Side chains at the interface of a minibinder and a GIY-YIG protein

The binder covers a surface formed by the edge of a beta sheet and the helices beside it, with exposed backbone, hydrophobic side chains and several positive charges. This surface belongs to our target, a bacterial GIY-YIG domain-containing protein.

Target sequence: MYYVYILKSKKDNKLYTGSTNDLRRRFKEHNTGKVTSTKYRVPFELIYYEAYKAEKDARDREHNLKLRANALSQLKRRIKISLNN

Starting binder, 68 residues: HVTFEIDGEEYTMEEAFEIAAENGTEFTVRSPYDEVIVGFLPAELLSPETLEELREIPAEVAEELENQ

Modelled complex:
């Protein structure tokens, strides 16, 4: 099984999206500071996951979730500016 | 045709989400061709804002499987 997961940093309250073939190992790696991209944001809690049979489906989902988060943030900012005019 | 299953029992999507999120468990989204397992941390350990954000994410899985 291939996992797409969402972590929440207790340090900054922001989310992190990733994928792995071993969810428990990867979560432990994040929380022990072994992952360069997240080592300064520990500790994390695992809040959500999806399990796929195909690695490609998990990687595509991870990509789309990362794009979704960025796109929604940009849209909310534009809508707020428009409504305040 | 997509189903939402916990321990072999079928539920509506809203029921499956609420059961899995409340208990910190998982449910299966199943089509004739594929299945995706969705899991959560218990809702009591999540902020209301985080739980609301998570409500929309598994709906995308169901929609994707329905369009296959």

Every structure here is computed, and every binding outcome is inferred from those models rather than measured.

At the start, the binder's third strand and the following loop form backbone hydrogen bonds with target Ile47, Tyr49 and Ala51, while its second helix reaches target Tyr48, Arg61 and Arg68. Each step mutates the best binder so far, the incumbent, and is compared with it. Mutations carry forward only when the variant becomes the incumbent.

Step 1 changes glutamate 26 to methionine and glutamate 56 to phenylalanine. The predicted effect is strongly negative. Binder Glu26, in the second strand, hydrogen-bonds to target Tyr49, and helical Glu56 forms a salt bridge with target Arg68. Nonpolar replacements cannot reproduce these bonds, which may be why no reliable complex emerges.

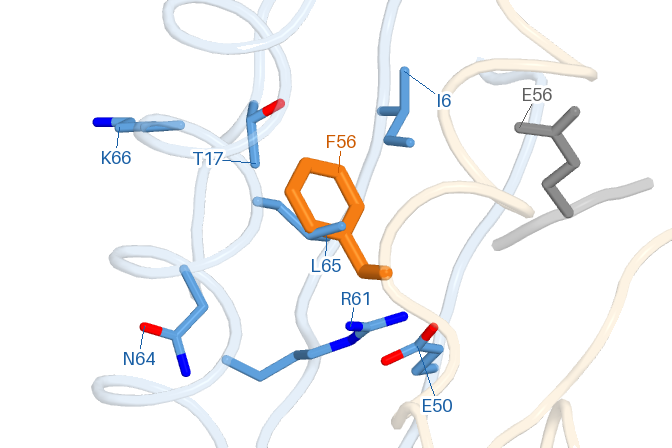
Glutamate 56 to phenylalanine, overlaid on the incumbent's pose, with the old side chain gray, the new one orange and target residues including Arg61, Asn64 and Leu65 blue. Each close-up shows one of several predicted models, with close polar atoms joined by dashes; only those that persist from model to model count as bonds in the text.

Step 2 changes proline 58 to tryptophan in the second helix, and the calculation heavily disfavors it. The compact proline rests against target Tyr48. An indole may be too bulky there, although the variant cannot be placed well enough to show a clash.

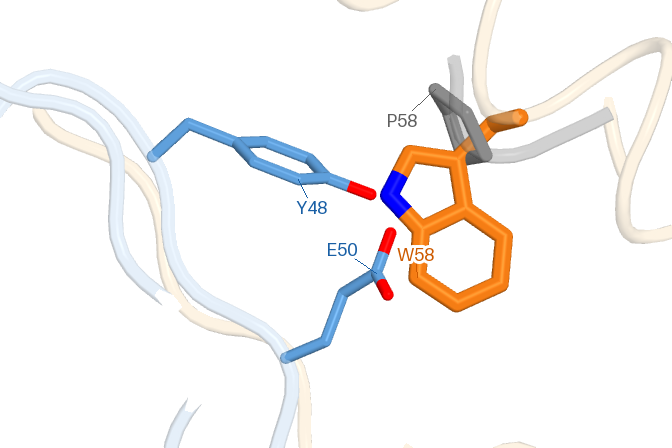
Proline 58 to tryptophan, overlaid on the incumbent's pose beside target Tyr48 and Glu50.

Step 3 combines glycine 39 to phenylalanine, leucine 41 to valine, isoleucine 57 to valine and valine 61 to histidine. The variant is predicted to bind far more weakly. In the incumbent, Gly39 and Leu41 pair with the target strand, while Ile57 and Val61 touch target Tyr48 and Glu50. Strand and helix change together, and the uncertain model cannot separate their effects.

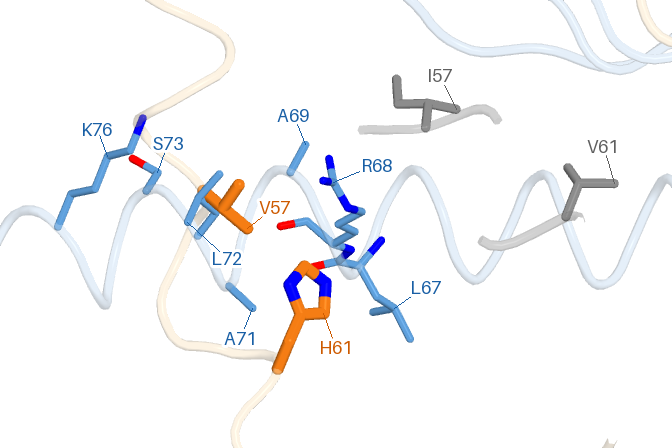
Isoleucine 57 to valine and valine 61 to histidine, overlaid on the incumbent's pose with target Arg68, Ala69 and Leu72.

Step 4 takes glutamate 35 to histidine and glycine 39 to methionine, both in the third strand. This is computed to be highly unfavorable, and the binding mode is unresolved. Mostly neutral histidine is a poor substitute in the salt bridge to target Lys53, and a side chain at binder position 39 may crowd the pairing with target Tyr49.

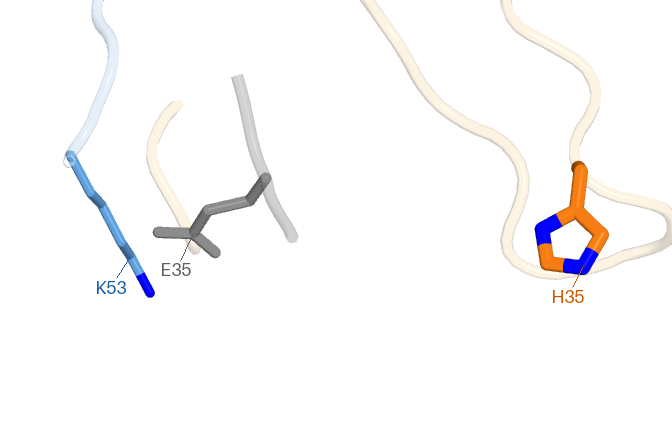
Glutamate 35 to histidine, overlaid on the incumbent's pose near target Lys53.

Step 5 brings glutamate 26 to methionine, valine 36 to methionine, leucine 46 to arginine and proline 58 to isoleucine. The calculation strongly disfavors the set. Binder Val36, Leu46 and Pro58 normally lie against target Tyr52, Ile47 and Tyr48. Adding charge to a hydrophobic contact could hurt, as could losing the side-chain bond to target Tyr49, but no dependable structure settles it.

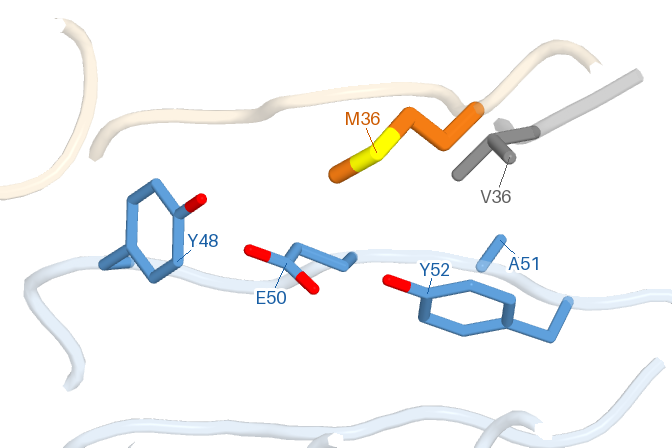
Valine 36 to methionine, with target Tyr48, Glu50, Ala51 and Tyr52.

Step 6 changes threonine 50 to tyrosine in the second helix. The predicted effect is roughly neutral, so the incumbent stays. Threonine's hydrogen bond to target Lys8 gives way to a glancing contact with target Leu15, and binder Leu54 leaves target Ile47. Neither lost contact appears essential.

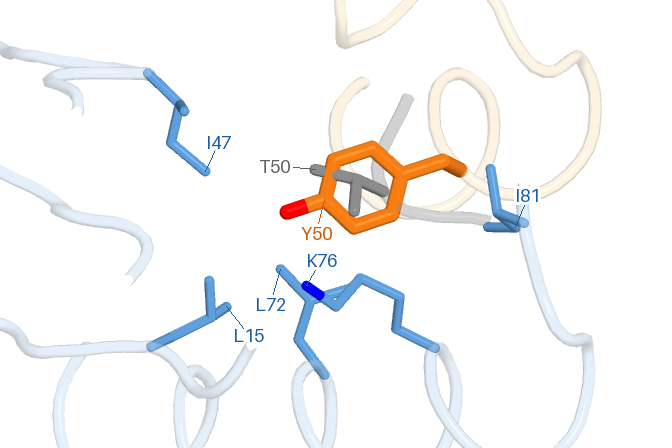
Threonine 50 to tyrosine near target Leu15, Ile47 and Leu72, with the old binder overlaid on the new pose.

Step 7 joins phenylalanine 40 to tyrosine, leucine 41 to proline, glutamate 56 to lysine and glutamate 60 to proline. Much weaker binding is predicted, with no clear placement. Proline lacks an amide hydrogen, so it could disturb both the backbone pairing with target Ile47 and the binder helix. The acidic partners of target Arg61 and Arg68 also disappear.

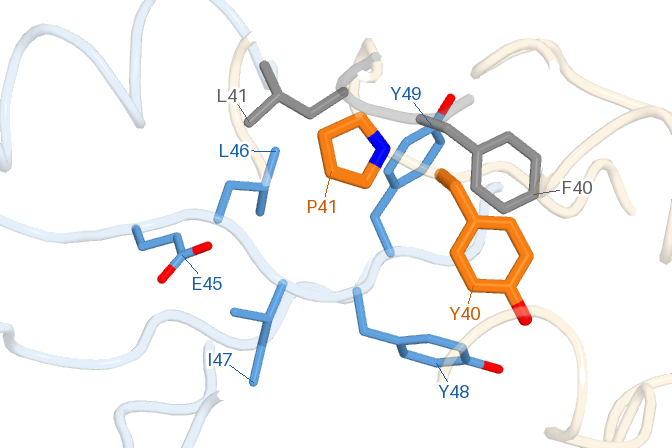
Leucine 41 to proline and phenylalanine 40 to tyrosine, along target Glu45 through Tyr49.

Step 8 tries glutamate 35 to aspartate, isoleucine 37 to tyrosine, threonine 50 to glutamine and glutamate 60 to tyrosine. The predicted effect is large and negative. Aspartate has less reach toward target Lys53, one tyrosine adds bulk opposite target Ala51, and the other cannot form salt bridges with the target arginines. These remain possible causes, since the modelled complex is unreliable.

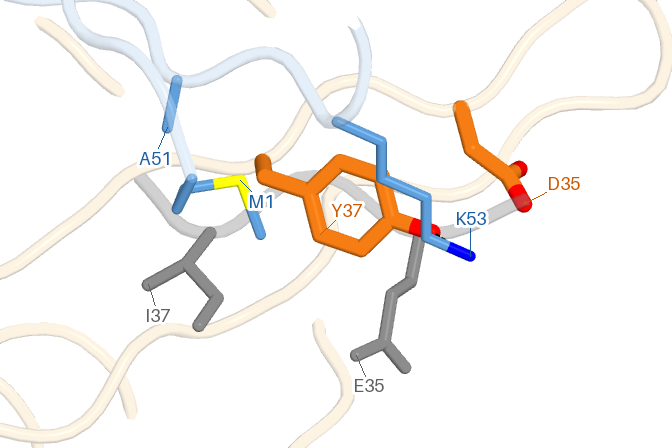
Isoleucine 37 to tyrosine and glutamate 35 to aspartate, with target Met1, Ala51 and Lys53.

Step 9 changes isoleucine 37 to asparagine, glycine 39 to methionine, leucine 54 to tyrosine and glutamate 60 to aspartate. Together they are computed to be very unfavorable, leaving the binder's position uncertain. The first two alter the strand that pairs with the target, and tyrosine may overfill the space where binder Leu54 meets target Ile47 and Tyr48.

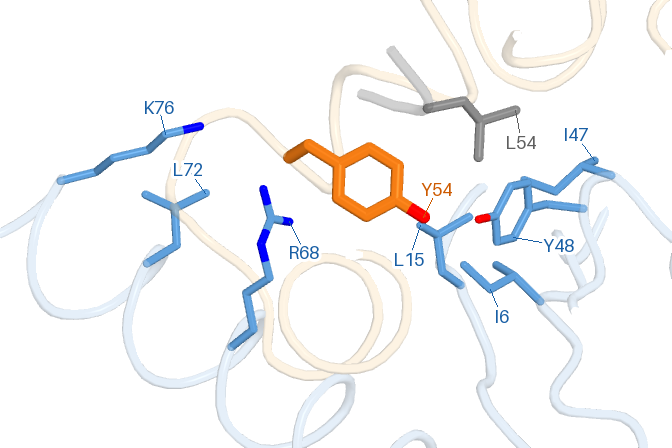
Leucine 54 to tyrosine, overlaid on the incumbent's pose among target Leu15, Ile47 and Tyr48.

Step 10 combines phenylalanine 40 to tyrosine, leucine 46 to arginine, leucine 54 to glutamine and glutamate 60 to serine. The calculation sharply disfavors them and yields no trustworthy arrangement. The residues covering target Ile47 and Tyr48 become more polar, probably a poor match, and serine removes a charge facing target Arg61 and Arg68.

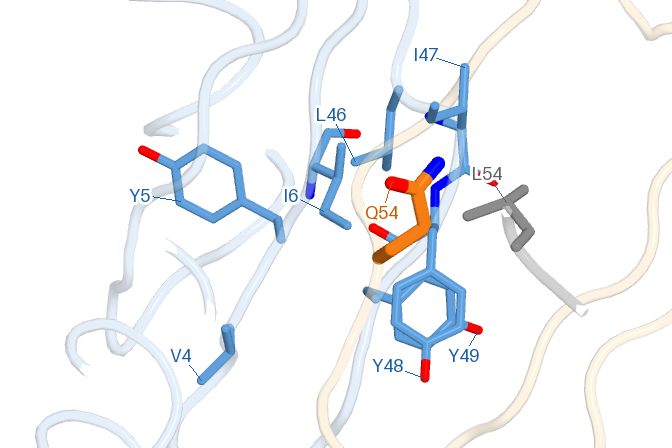
Leucine 54 to glutamine, overlaid on the incumbent's pose with target Ile6, Ile47 and Tyr48.

Step 11 takes glutamate 53 to tyrosine and valine 61 to leucine, both in the second helix. This variant is predicted to bind more tightly and becomes the incumbent. Where glutamate only grazes target Leu15, tyrosine packs against target Leu15 and Leu72, plausibly a better partner for leucines. Binder Leu61 touches target Glu50 more lightly than valine does. Elsewhere, binder Ile57 gains packing with target Leu65 and Arg68, and binder Glu26 with target Tyr49. The credit belongs to the pair.

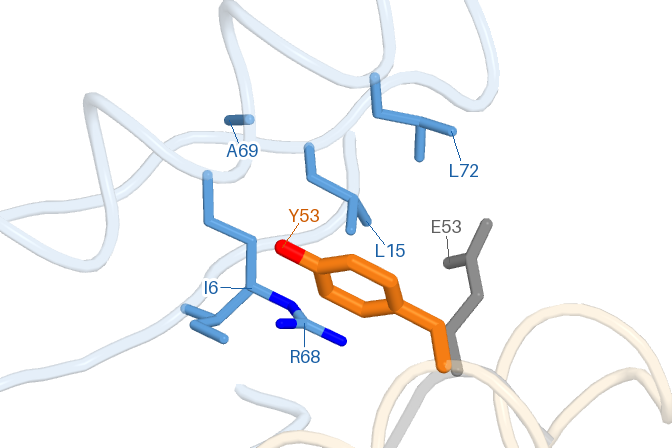
Glutamate 53 to tyrosine, with target Leu15, Arg68 and Leu72.

Step 12 changes phenylalanine 40 to tryptophan in the third strand. The predicted effect is negative. Either ring lies against target Tyr48, but binder Ile57 loses its packing with target Arg68. Perhaps the larger ring shifts how the binder sits.

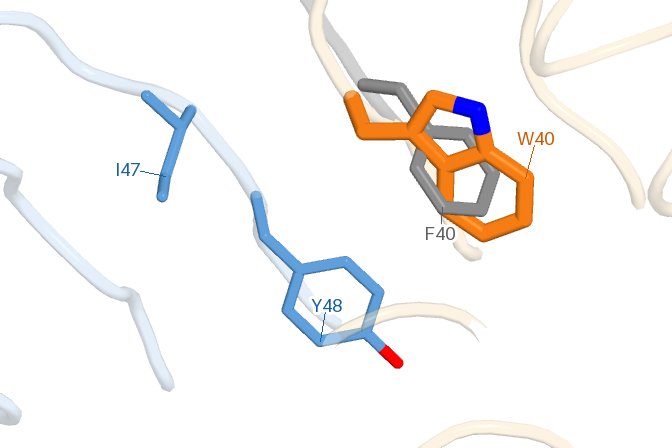
Phenylalanine 40 to tryptophan, beside target Ile47 and Tyr48.

Step 13 changes phenylalanine 40 to methionine. It is strongly favored by the calculation and carries forward. Methionine only brushes target Ile47 and Tyr48, so added contact does not explain the gain. A slimmer, flexible side chain may be easier to accommodate than a ring.

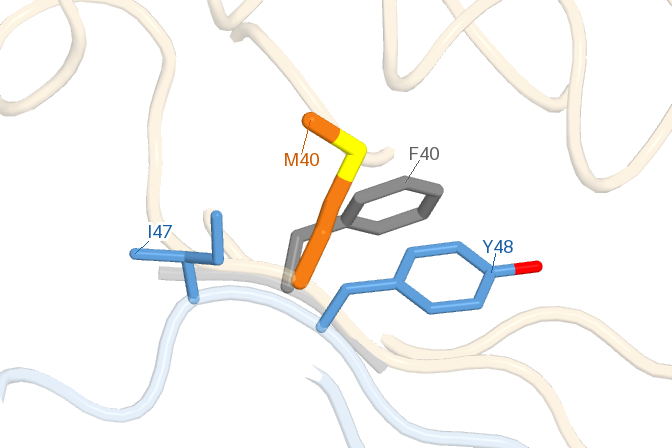
Phenylalanine 40 to methionine, beside target Ile47 and Tyr48.

Step 14 brings aspartate 34 to glutamine, isoleucine 37 to valine, leucine 41 to serine and proline 58 to leucine. The set is computed to be favorable, and all four enter the incumbent. Glutamine removes a negative charge near target Asp57, presumably easing repulsion, and valine preserves the backbone bond to target Ala51. Serine trades packing against target Glu45 and Leu46 for a hydrogen bond to the latter's backbone, while keeping hold of target Ile47. Binder Leu58 only skims target Tyr48 and Arg61. The gain, which no single mutation can claim, comes despite losing the salt bridge to target Lys53, the bond to target Lys8 and binder Leu54's contact with target Ile47.

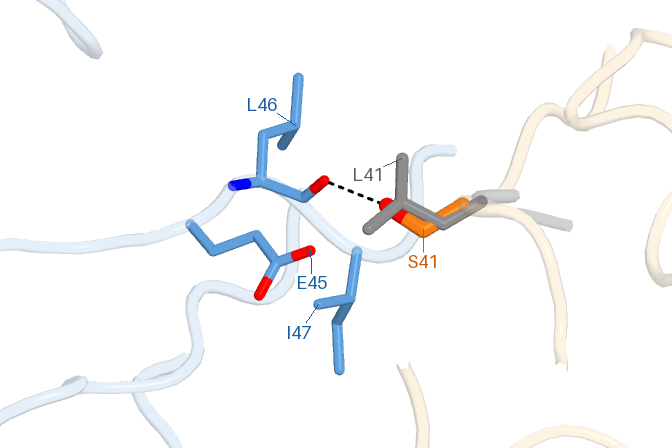
Leucine 41 to serine, with target Glu45, Leu46 and Ile47.

Step 15 changes valine 38 to tyrosine in the third strand. Predicted binding is far weaker. Both residues contact target Tyr48, and the salt bridge to target Lys53 returns, but binder Leu61 loses packing against target Glu50. These shifts hardly explain so large a penalty; compact valine may simply fit the paired strand better.

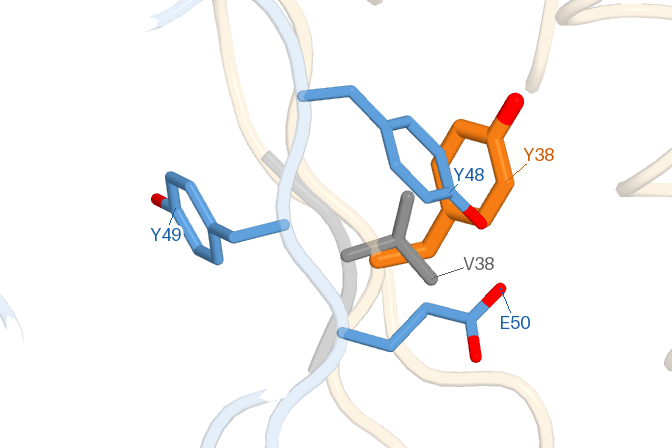
Valine 38 to tyrosine, with target Tyr48, Tyr49 and Glu50.

Step 16 tries glutamine 34 to asparagine, isoleucine 57 to leucine, glutamate 60 to aspartate and glutamate 64 to glutamine. The calculation is essentially indifferent, and the incumbent remains. Leucine reproduces isoleucine's contacts, aspartate still bridges target Arg61 and Arg68, and binder position 64 stays peripheral. A hydrogen bond from binder Asn34 to target Asp57 and a restored bridge to target Lys53 may offset the lost bridge between binder Glu56 and target Arg68.

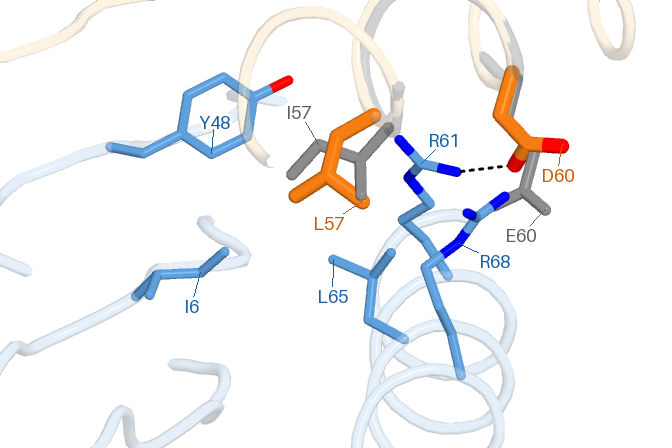
Isoleucine 57 to leucine and glutamate 60 to aspartate, with target Tyr48, Arg61, Leu65 and Arg68.

Step 17 combines glutamate 26 to aspartate, glutamate 35 to leucine, valine 38 to leucine and glutamate 49 to arginine. The predicted effect is severely negative, with no convincing complex. Arginine reverses the charge paired with target Lys76, aspartate may fall short of target Tyr49, and the leucines alter the strand beside target Lys53 and Tyr48. Any of these could contribute.

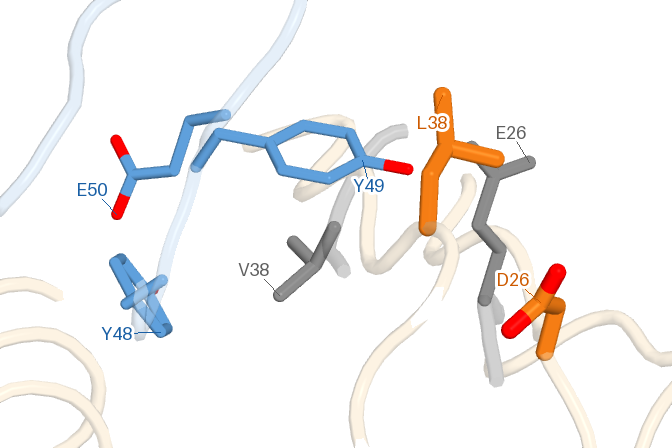
Glutamate 26 to aspartate and valine 38 to leucine, overlaid on the incumbent's pose by target Tyr48, Tyr49 and Glu50.

Step 18 takes glutamine 34 to valine and methionine 40 to tryptophan. The pair is strongly disfavored by the calculation. Valine, like glutamine, scarcely reaches target Asp57, and tryptophan packs against target Tyr48, as methionine does in this incumbent. However, binder Glu35 and Leu61 lose their packing with target Lys53 and Glu50. Excess bulk would agree with step 12, though valine may share the blame.

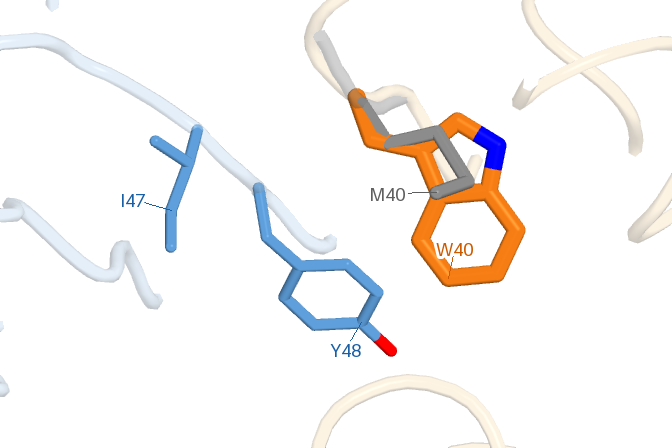
Methionine 40 to tryptophan, beside target Ile47 and Tyr48.

The best design overall comes from step 14 and is predicted to bind far more tightly than the start. It carries Gln34, Val37, Met40, Ser41, Tyr53, Leu58 and Leu61.

Final binder: HVTFEIDGEEYTMEEAFEIAAENGTEFTVRSPYQEVVVGMSPAELLSPETLEYLREILAELAEELENQ

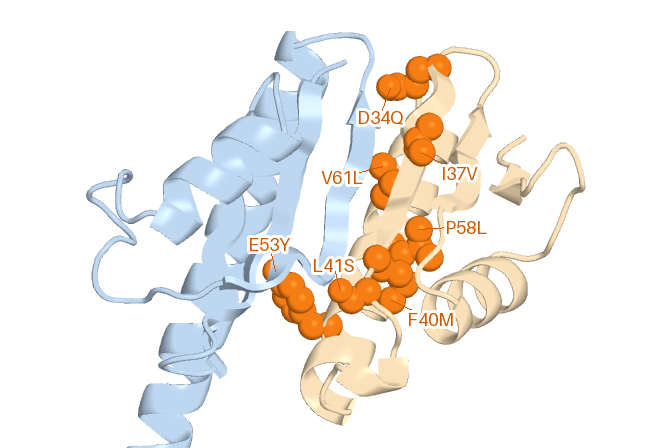
The final complex, with the target pale blue, the binder pale orange and side chains that differ from the start as orange spheres.

For this target, the predictions favor backbone pairing from binder positions 37, 39 and 41 to target Ala51, Tyr49 and Ile47, with modest side chains along the way. The clearest evidence is for valine over tyrosine at 38 and methionine over phenylalanine or tryptophan at 40. Glycine at 39 and the Glu26 that bonds to target Tyr49 look worth keeping, although they are only ever replaced alongside other mutations.

The favored design also covers the target's hydrophobic surface with binder Leu46, Tyr53, Leu54 and Ile57. Its acidic residues at 49, 56 and 60 meet target Lys76, Arg68 and Arg61, and a neutral amide at 34 faces target Asp57. The predictions argue against tryptophan at binder position 58 and, less directly, against polar replacements for the binder leucines over target Ile47 and Tyr48, prolines at binder positions 41 and 60, and positive charges opposite the target's basic residues.